The target was the ATP-dependent helicase HrpB from Actinomycetes.

Target sequence: MIRTDALDQLPVRTAVPALERALDDRGVAVLCAPPGTGKTTLVPLVLAGLAGGGPVRRVVVAEPRRIAARAAARRMAWLIGEQAGGRVGFTVRGERVVGPRTVVEVVTTGVLLQRLQRDQELAGVDAVIIDECHERHLDADTVAAFLLGVREAIRPDLRLVAASATTDAEGWARLLGDAPVVAAQGVSHPVEVVWPRPPGRCGRRTGCGSIRRC

Starting binder sequence: MEFLFGLVEVMKNITPEGLRRLFETLREFLGRFADLDEDENAADVEFRRFRDSEEFLDAFRRAMR

All structures and effects on binding described here were computed predictions, not measurements.

## Mutant 1

The binder received asparagine in place of Leu30 and methionine in place of Phe56, and its predicted hold on the target became much tighter. Leu30 had rested against the target's Leu113 and Gln117, whereas the asparagine amide hydrogen-bonded to Gln117. Flexible Met56 reached the target's Leu138, which Phe56 had not. The binder also shifted, bringing its Phe3 onto the target and ending a like-charge encounter between its Asp44 and the target's Asp139. Neither substitution could be credited alone, and both were carried forward.

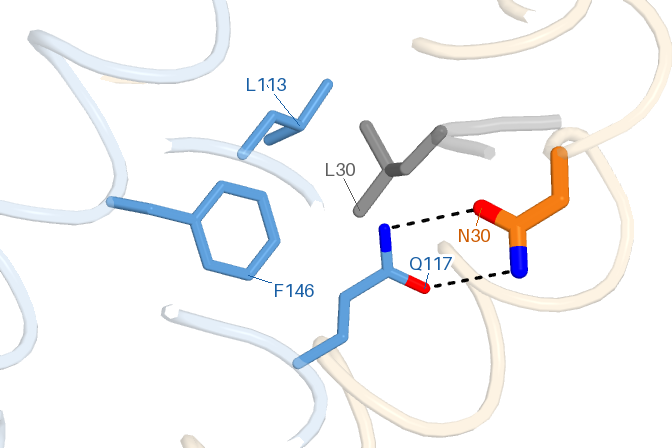
Asparagine (orange) in place of Leu30 (gray), with target residues Leu113, Gln117 and Phe146 in blue. The close-ups each come from a single predicted structure, whose polar contacts are dashed; the text goes by what most predictions agree on, which may be fewer bonds.

## Mutant 2

With leucine in place of Phe3, valine in place of Leu4, isoleucine in place of Phe5 and histidine in place of Leu19, much predicted affinity was lost. No reliable binding arrangement emerged. The binder's Leu19 had covered the target's Phe146, Gly149, Val150, Ala153 and Ile154, a nonpolar patch probably ill suited to histidine, though shrinking the other side chains may also have mattered.

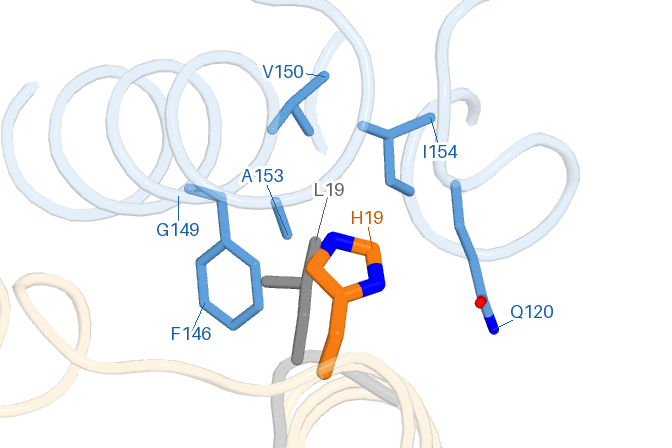
Histidine in place of Leu19, near target residues Val150, Ala153 and Ile154.

## Mutant 3

After leucine in place of Phe5, aspartate in place of Glu38 and tyrosine in place of Phe60, modelled affinity was greatly reduced. Asp38 formed a salt bridge with the target's Arg66, but the binder moved, and positions 5 and 60 left the target's Leu175 and Phe146. The binder's Phe3 lost its contacts too. The new charge pair apparently could not repay the lost packing.

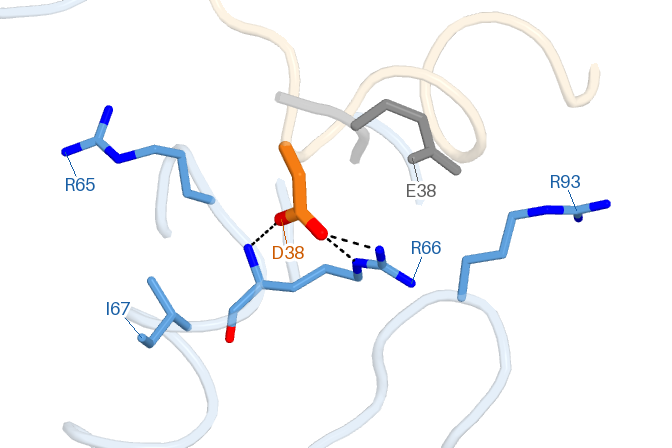
Aspartate in place of Glu38, near target residues Arg66 and Arg93.

## Mutant 4

This mutant had methionine in place of Asn30, lysine in place of Arg49 and leucine in place of Asp52, and its computed hold was tighter. Met30 exchanged a hydrogen bond for packing against the target's Leu113, Gln114 and Gln117. Lys49 gave up a salt bridge to the target's Asp141 but escaped repulsion from its Arg136. Leu52 settled against the target's Leu138, which aspartate had only grazed, plausibly a better match for that nonpolar side chain. All three were kept.

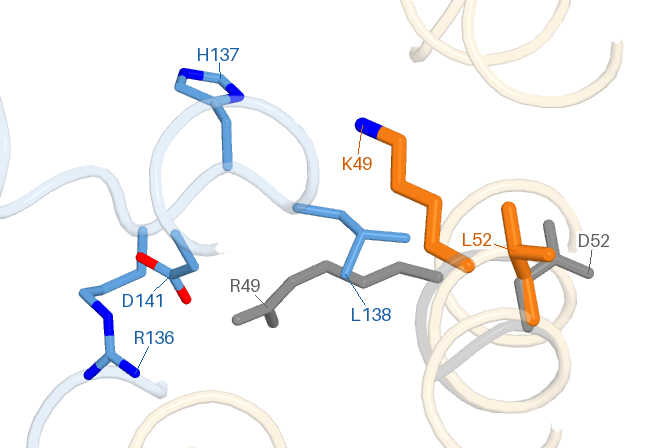
Lysine in place of Arg49 and leucine in place of Asp52, near target residues Arg136, Leu138 and Asp141.

## Mutant 5

As a result of histidine in place of Leu26 and lysine in place of Phe33, predicted affinity was lost. Lys33 paired with the target's Asp139 but abandoned the ring's packing on Leu113 and Leu138. His26 touched more of the target than leucine had, yet the binder's Leu22 and Met30 lost contacts. Polar groups seemed a poor exchange on this greasy surface.

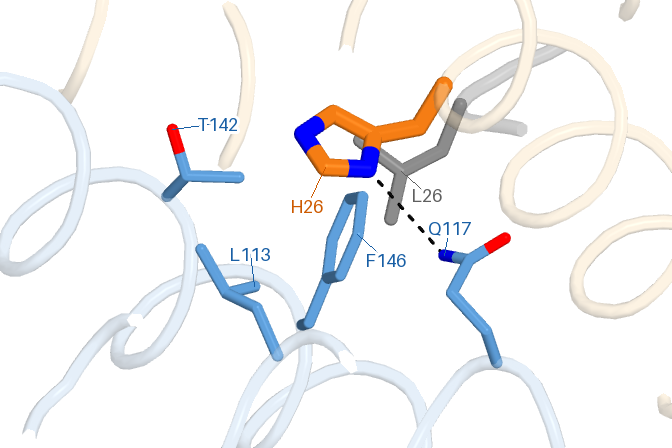
Histidine in place of Leu26, near target residues Leu113, Thr142 and Phe146.

## Mutant 6

Expected affinity after aspartate in place of Ala34 and leucine in place of Met64 was essentially unchanged. Asp34 added a salt bridge to the target's Arg93, while position 64 stayed off the interface. Exposed charges already interact well with water, which may explain why the pair brought little. Neither substitution was kept.

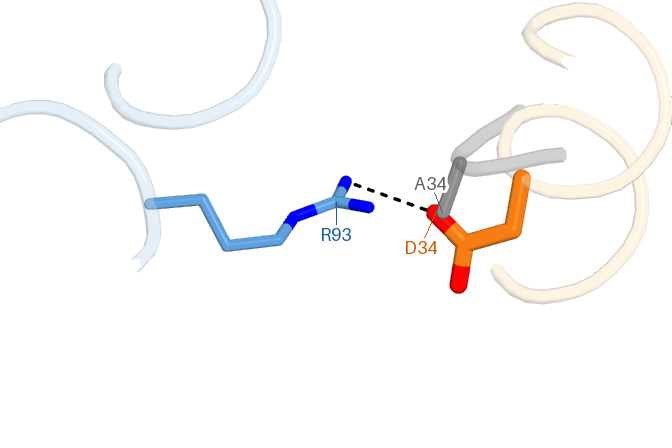
Aspartate in place of Ala34, near the target's Arg93.

## Mutant 7

The substitutions were alanine in place of both Leu19 and Leu22, aspartate in place of Phe23 and histidine in place of Arg27. The predicted hold became far looser, with no dependable placement of the binder. Its Phe23 had spanned the target's Leu116, Gln117, Gln120, Phe146 and Val150. Putting a charge there while trimming both leucines probably dismantled the second helix's hydrophobic face.

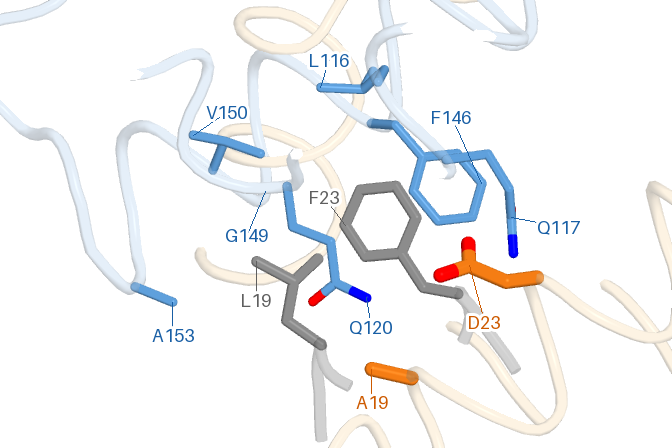
Aspartate in place of Phe23 and alanine in place of Leu19, overlaid on the earlier pose near target residues Leu116, Phe146 and Val150.

## Mutant 8

Proline in place of Leu22 and leucine in place of Arg27 brought a large loss of modelled affinity. The original residues had lain against the target's Phe146 and Gln117, respectively, and the mutant found no convincing pose. Proline lacks the backbone hydrogen that a helix needs, so it may have distorted the binder's second helix.

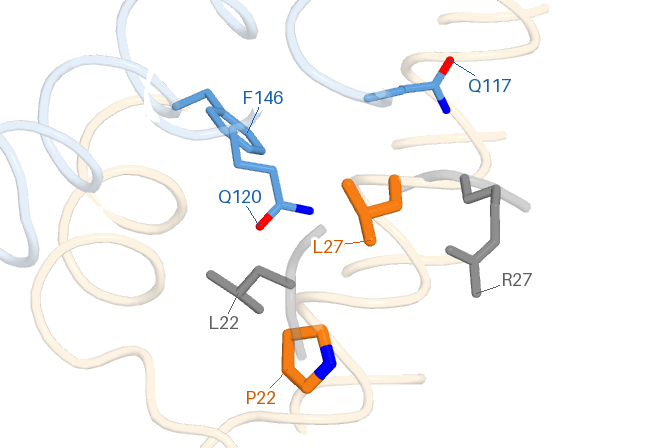
Leucine in place of Arg27 and proline in place of Leu22, near target residues Gln117 and Phe146.

## Mutant 9

With asparagine in place of Leu7, leucine in place of Met11, isoleucine in place of Leu19 and aspartate in place of Glu38, computed affinity was sharply reduced. The binder's position became uncertain. Its Leu7 and Met11 had both covered the target's Ala145 and Phe146, where an asparagine amide would probably find little to replace its bonds to water.

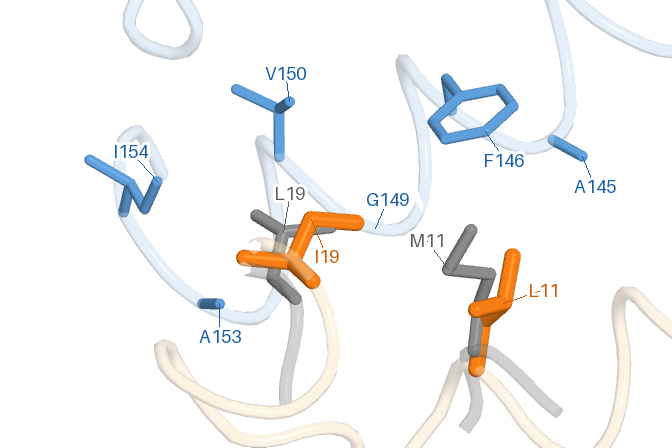
Isoleucine in place of Leu19 and leucine in place of Met11, near target residues Ala145, Phe146 and Val150.

## Mutant 10

Given isoleucine in place of Leu19, lysine in place of Glu38 and arginine in place of Phe60, the binder was predicted to hold far more loosely. Again no trustworthy complex emerged. Arginine put a charge where a ring had met the target's Phe146. Isoleucine, branching nearer the backbone than leucine, may also have fitted poorly against the target's Gly149 and Val150.

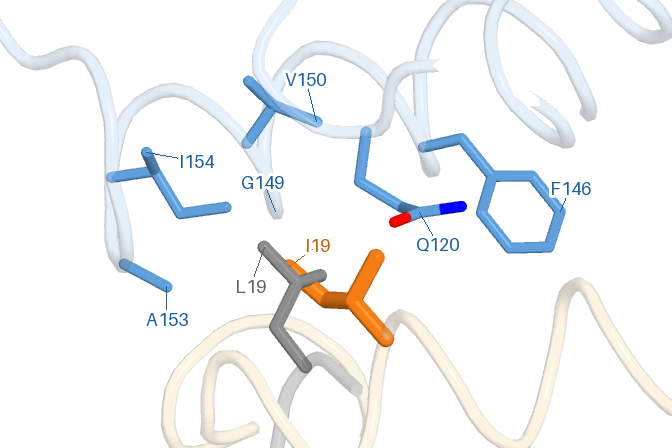
Isoleucine in place of Leu19, near target residues Gly149, Val150 and Ile154.

## Mutant 11

As a result of methionine in place of Leu4, leucine in place of Phe5, arginine in place of Asp37 and tryptophan in place of Leu52, much expected affinity was lost. Met4 and Leu5 preserved the old contacts, but Arg37 sat near the target's similarly charged Arg93, and bulky Trp52 only brushed its Leu138. Backbone hydrogen bonds to the target's Gln117 and Glu152 also vanished, suggesting a poorer overall fit.

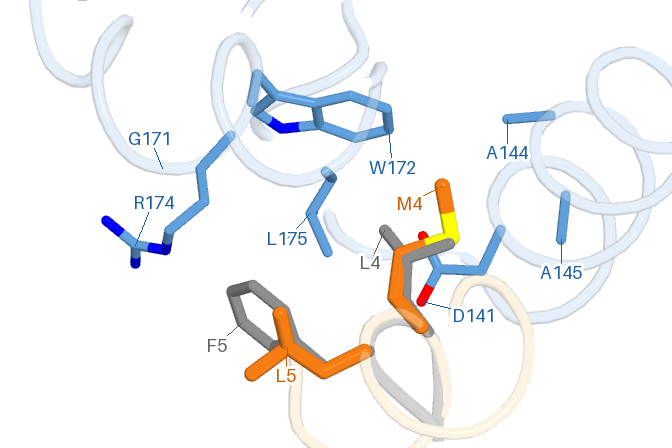
Methionine in place of Leu4 and leucine in place of Phe5, near target residues Asp141, Trp172 and Leu175.

## Mutant 12

Predicted affinity after glycine in place of Met1, phenylalanine in place of Met30 and lysine in place of Glu40 was greatly reduced. Gly1 lost methionine's contact with the target's Arg136, Phe30 traded the target's Gln114 for Phe146, and position 40 remained uninvolved. These modest differences did not explain so large a drop.

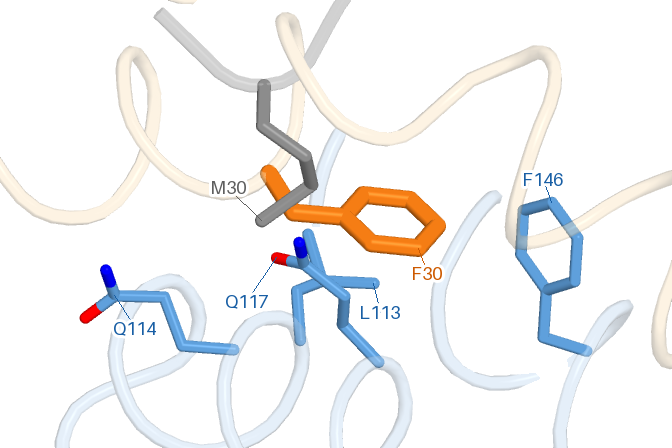
Phenylalanine in place of Met30, near target residues Leu113, Gln114 and Phe146.

## Mutant 13

The binder took methionine in place of Ile14 and tryptophan in place of Leu26, and its modelled hold was looser. Both reached further, Met14 to the target's Ala153 and Trp26 to its Leu113 and Gln117. However, the binder's Met30 lost Leu113 and its Phe23 lost Val150. Like histidine earlier, the ring at position 26 may have crowded its neighbours.

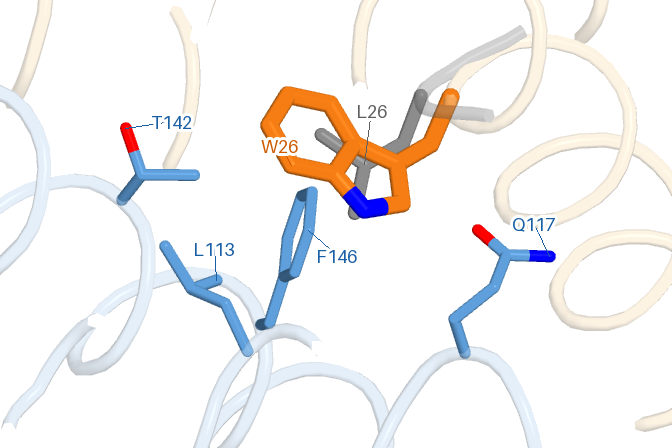
Tryptophan in place of Leu26, near target residues Leu113, Gln117 and Phe146.

## Mutant 14

Methionine in place of Leu4, histidine in place of Leu7, and leucine in place of both Val8 and Phe33 cost much predicted affinity. Leu33 retained its packing, but the binder shifted. His7 left the target's Ala145 and Phe146, Leu8 left Ala145 and Leu148, and Met4 left Trp172. The binder's first helix apparently no longer sat snugly.

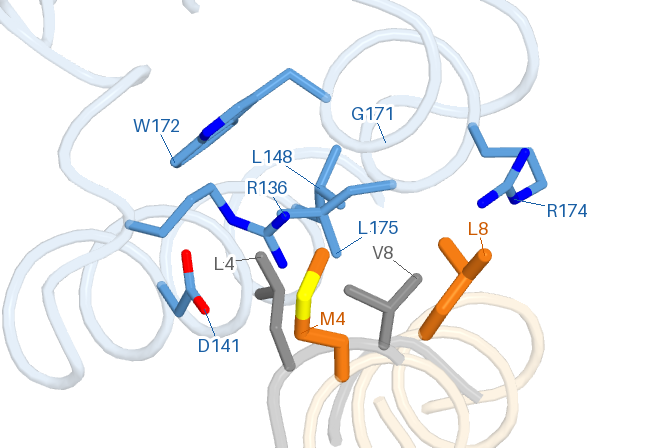
Methionine in place of Leu4 and leucine in place of Val8, near target residues Leu148, Trp172 and Leu175.

## Mutant 15

After asparagine in place of Leu7 and valine in place of Leu26, computed affinity was far lower. No credible pose remained. Both leucines had touched the target's Phe146, so making one polar and shortening the other plausibly stripped that ring of its hydrophobic cover.

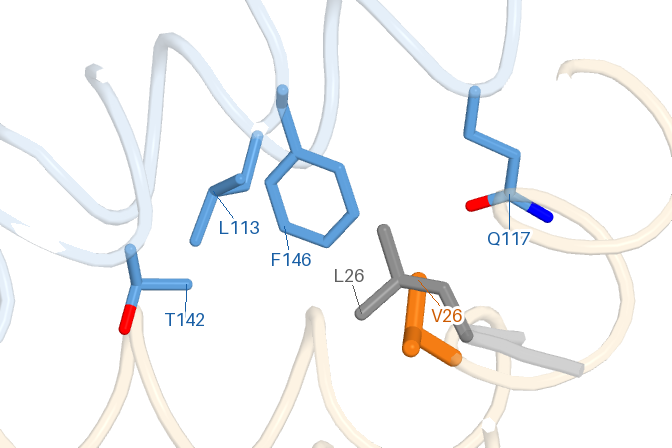
Valine in place of Leu26, near target residues Leu113 and Phe146.

## Mutant 16

This mutant carried methionine in place of Leu4 and leucine in place of Phe60, and its expected hold was much looser. The binder moved, with Met4 leaving the target's Trp172 and Leu175, and Leu60 failing to reach its Phe146. Both substitutions were nonpolar, suggesting that shape mattered as well as hydrophobicity.

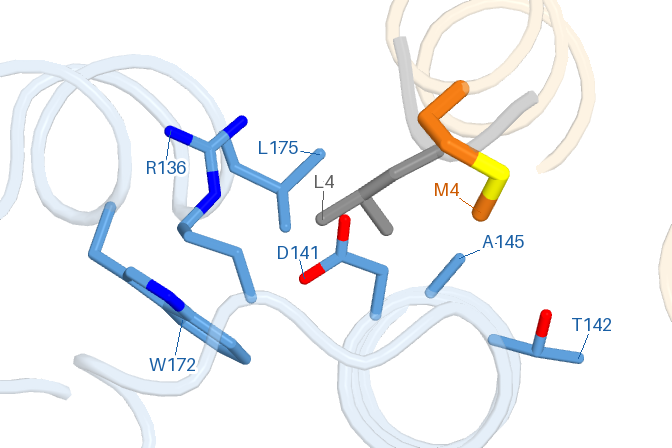
Methionine in place of Leu4, near target residues Asp141, Trp172 and Leu175.

## Mutant 17

With phenylalanine in place of Met1, isoleucine in place of Phe5 and aspartate in place of Glu40, predicted affinity was neither appreciably gained nor lost. Phe1 still met the target's Arg136, Ile5 still met its Leu175, and position 40 stayed clear. These positions seemed tolerant, and the best design so far stood.

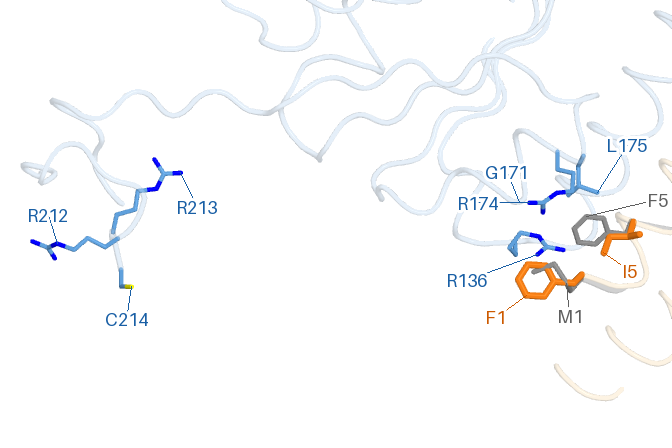
Phenylalanine in place of Met1 and isoleucine in place of Phe5, near target residues Arg136 and Leu175.

## Mutant 18

Modelled affinity after tyrosine in place of Phe3, glutamate in place of Phe5, isoleucine in place of Phe33 and alanine in place of Asp37 was improved. Tyr3 kept its ring against the target's Leu138 and Asp141 while hydrogen-bonding to Thr142. Glu5 still touched the target's Leu175, and Ile33 retained Leu113 and Asp139. Ala37 grazed Asp139, with no charge to repel it. The hydrogen bond was a plausible contributor, but was never tested alone. All four substitutions were kept.

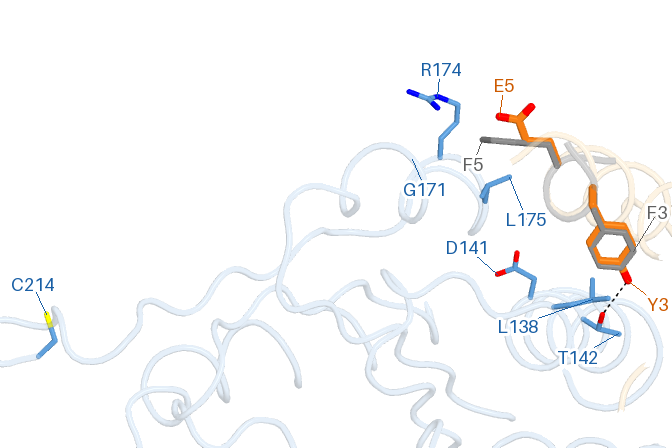
Tyrosine in place of Phe3 and glutamate in place of Phe5, near target residues Leu138, Thr142 and Leu175.

## What the target asked of a binder

Mutant 18 was the best design overall, predicted to bind far more strongly than the starting binder.

Final sequence: MEYLEGLVEVMKNITPEGLRRLFETLREFMGRIADLAEDENAADVEFRKFRLSEEMLDAFRRAMR

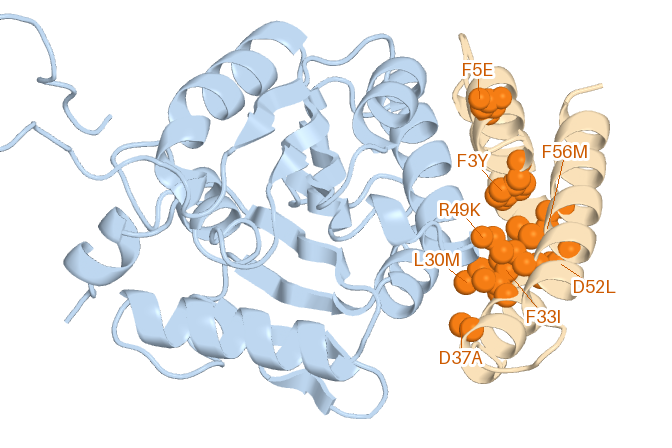
The final complex, with the target pale blue, the binder pale orange and substituted side chains as orange spheres.

The predictions favored close-fitting hydrophobic cover for the target's Phe146, supplied by the binder's Leu7, Met11, Leu22, Phe23, Leu26 and Phe60. The binder's Leu19 covered the target's patch from Gly149 to Ile154, while its Leu4 and Val8 extended the packing to the target's Leu175. Around the target's Leu113 and Leu138, the preferred binder had nonpolar Met30, Ile33 and Leu52, with Tyr3 offering both a ring and a hydroxyl for the target's Thr142. Binder position 5 accepted varied chemistry.

The predictions went against polar or charged side chains in the hydrophobic centre, proline in the second helix, rings at binder position 26, and salt bridges gained at the expense of packing. Even conservative substitutions at binder positions 4, 19 and 60 appeared only in mutants with weaker predicted binding, although accompanying changes left the individual blame uncertain.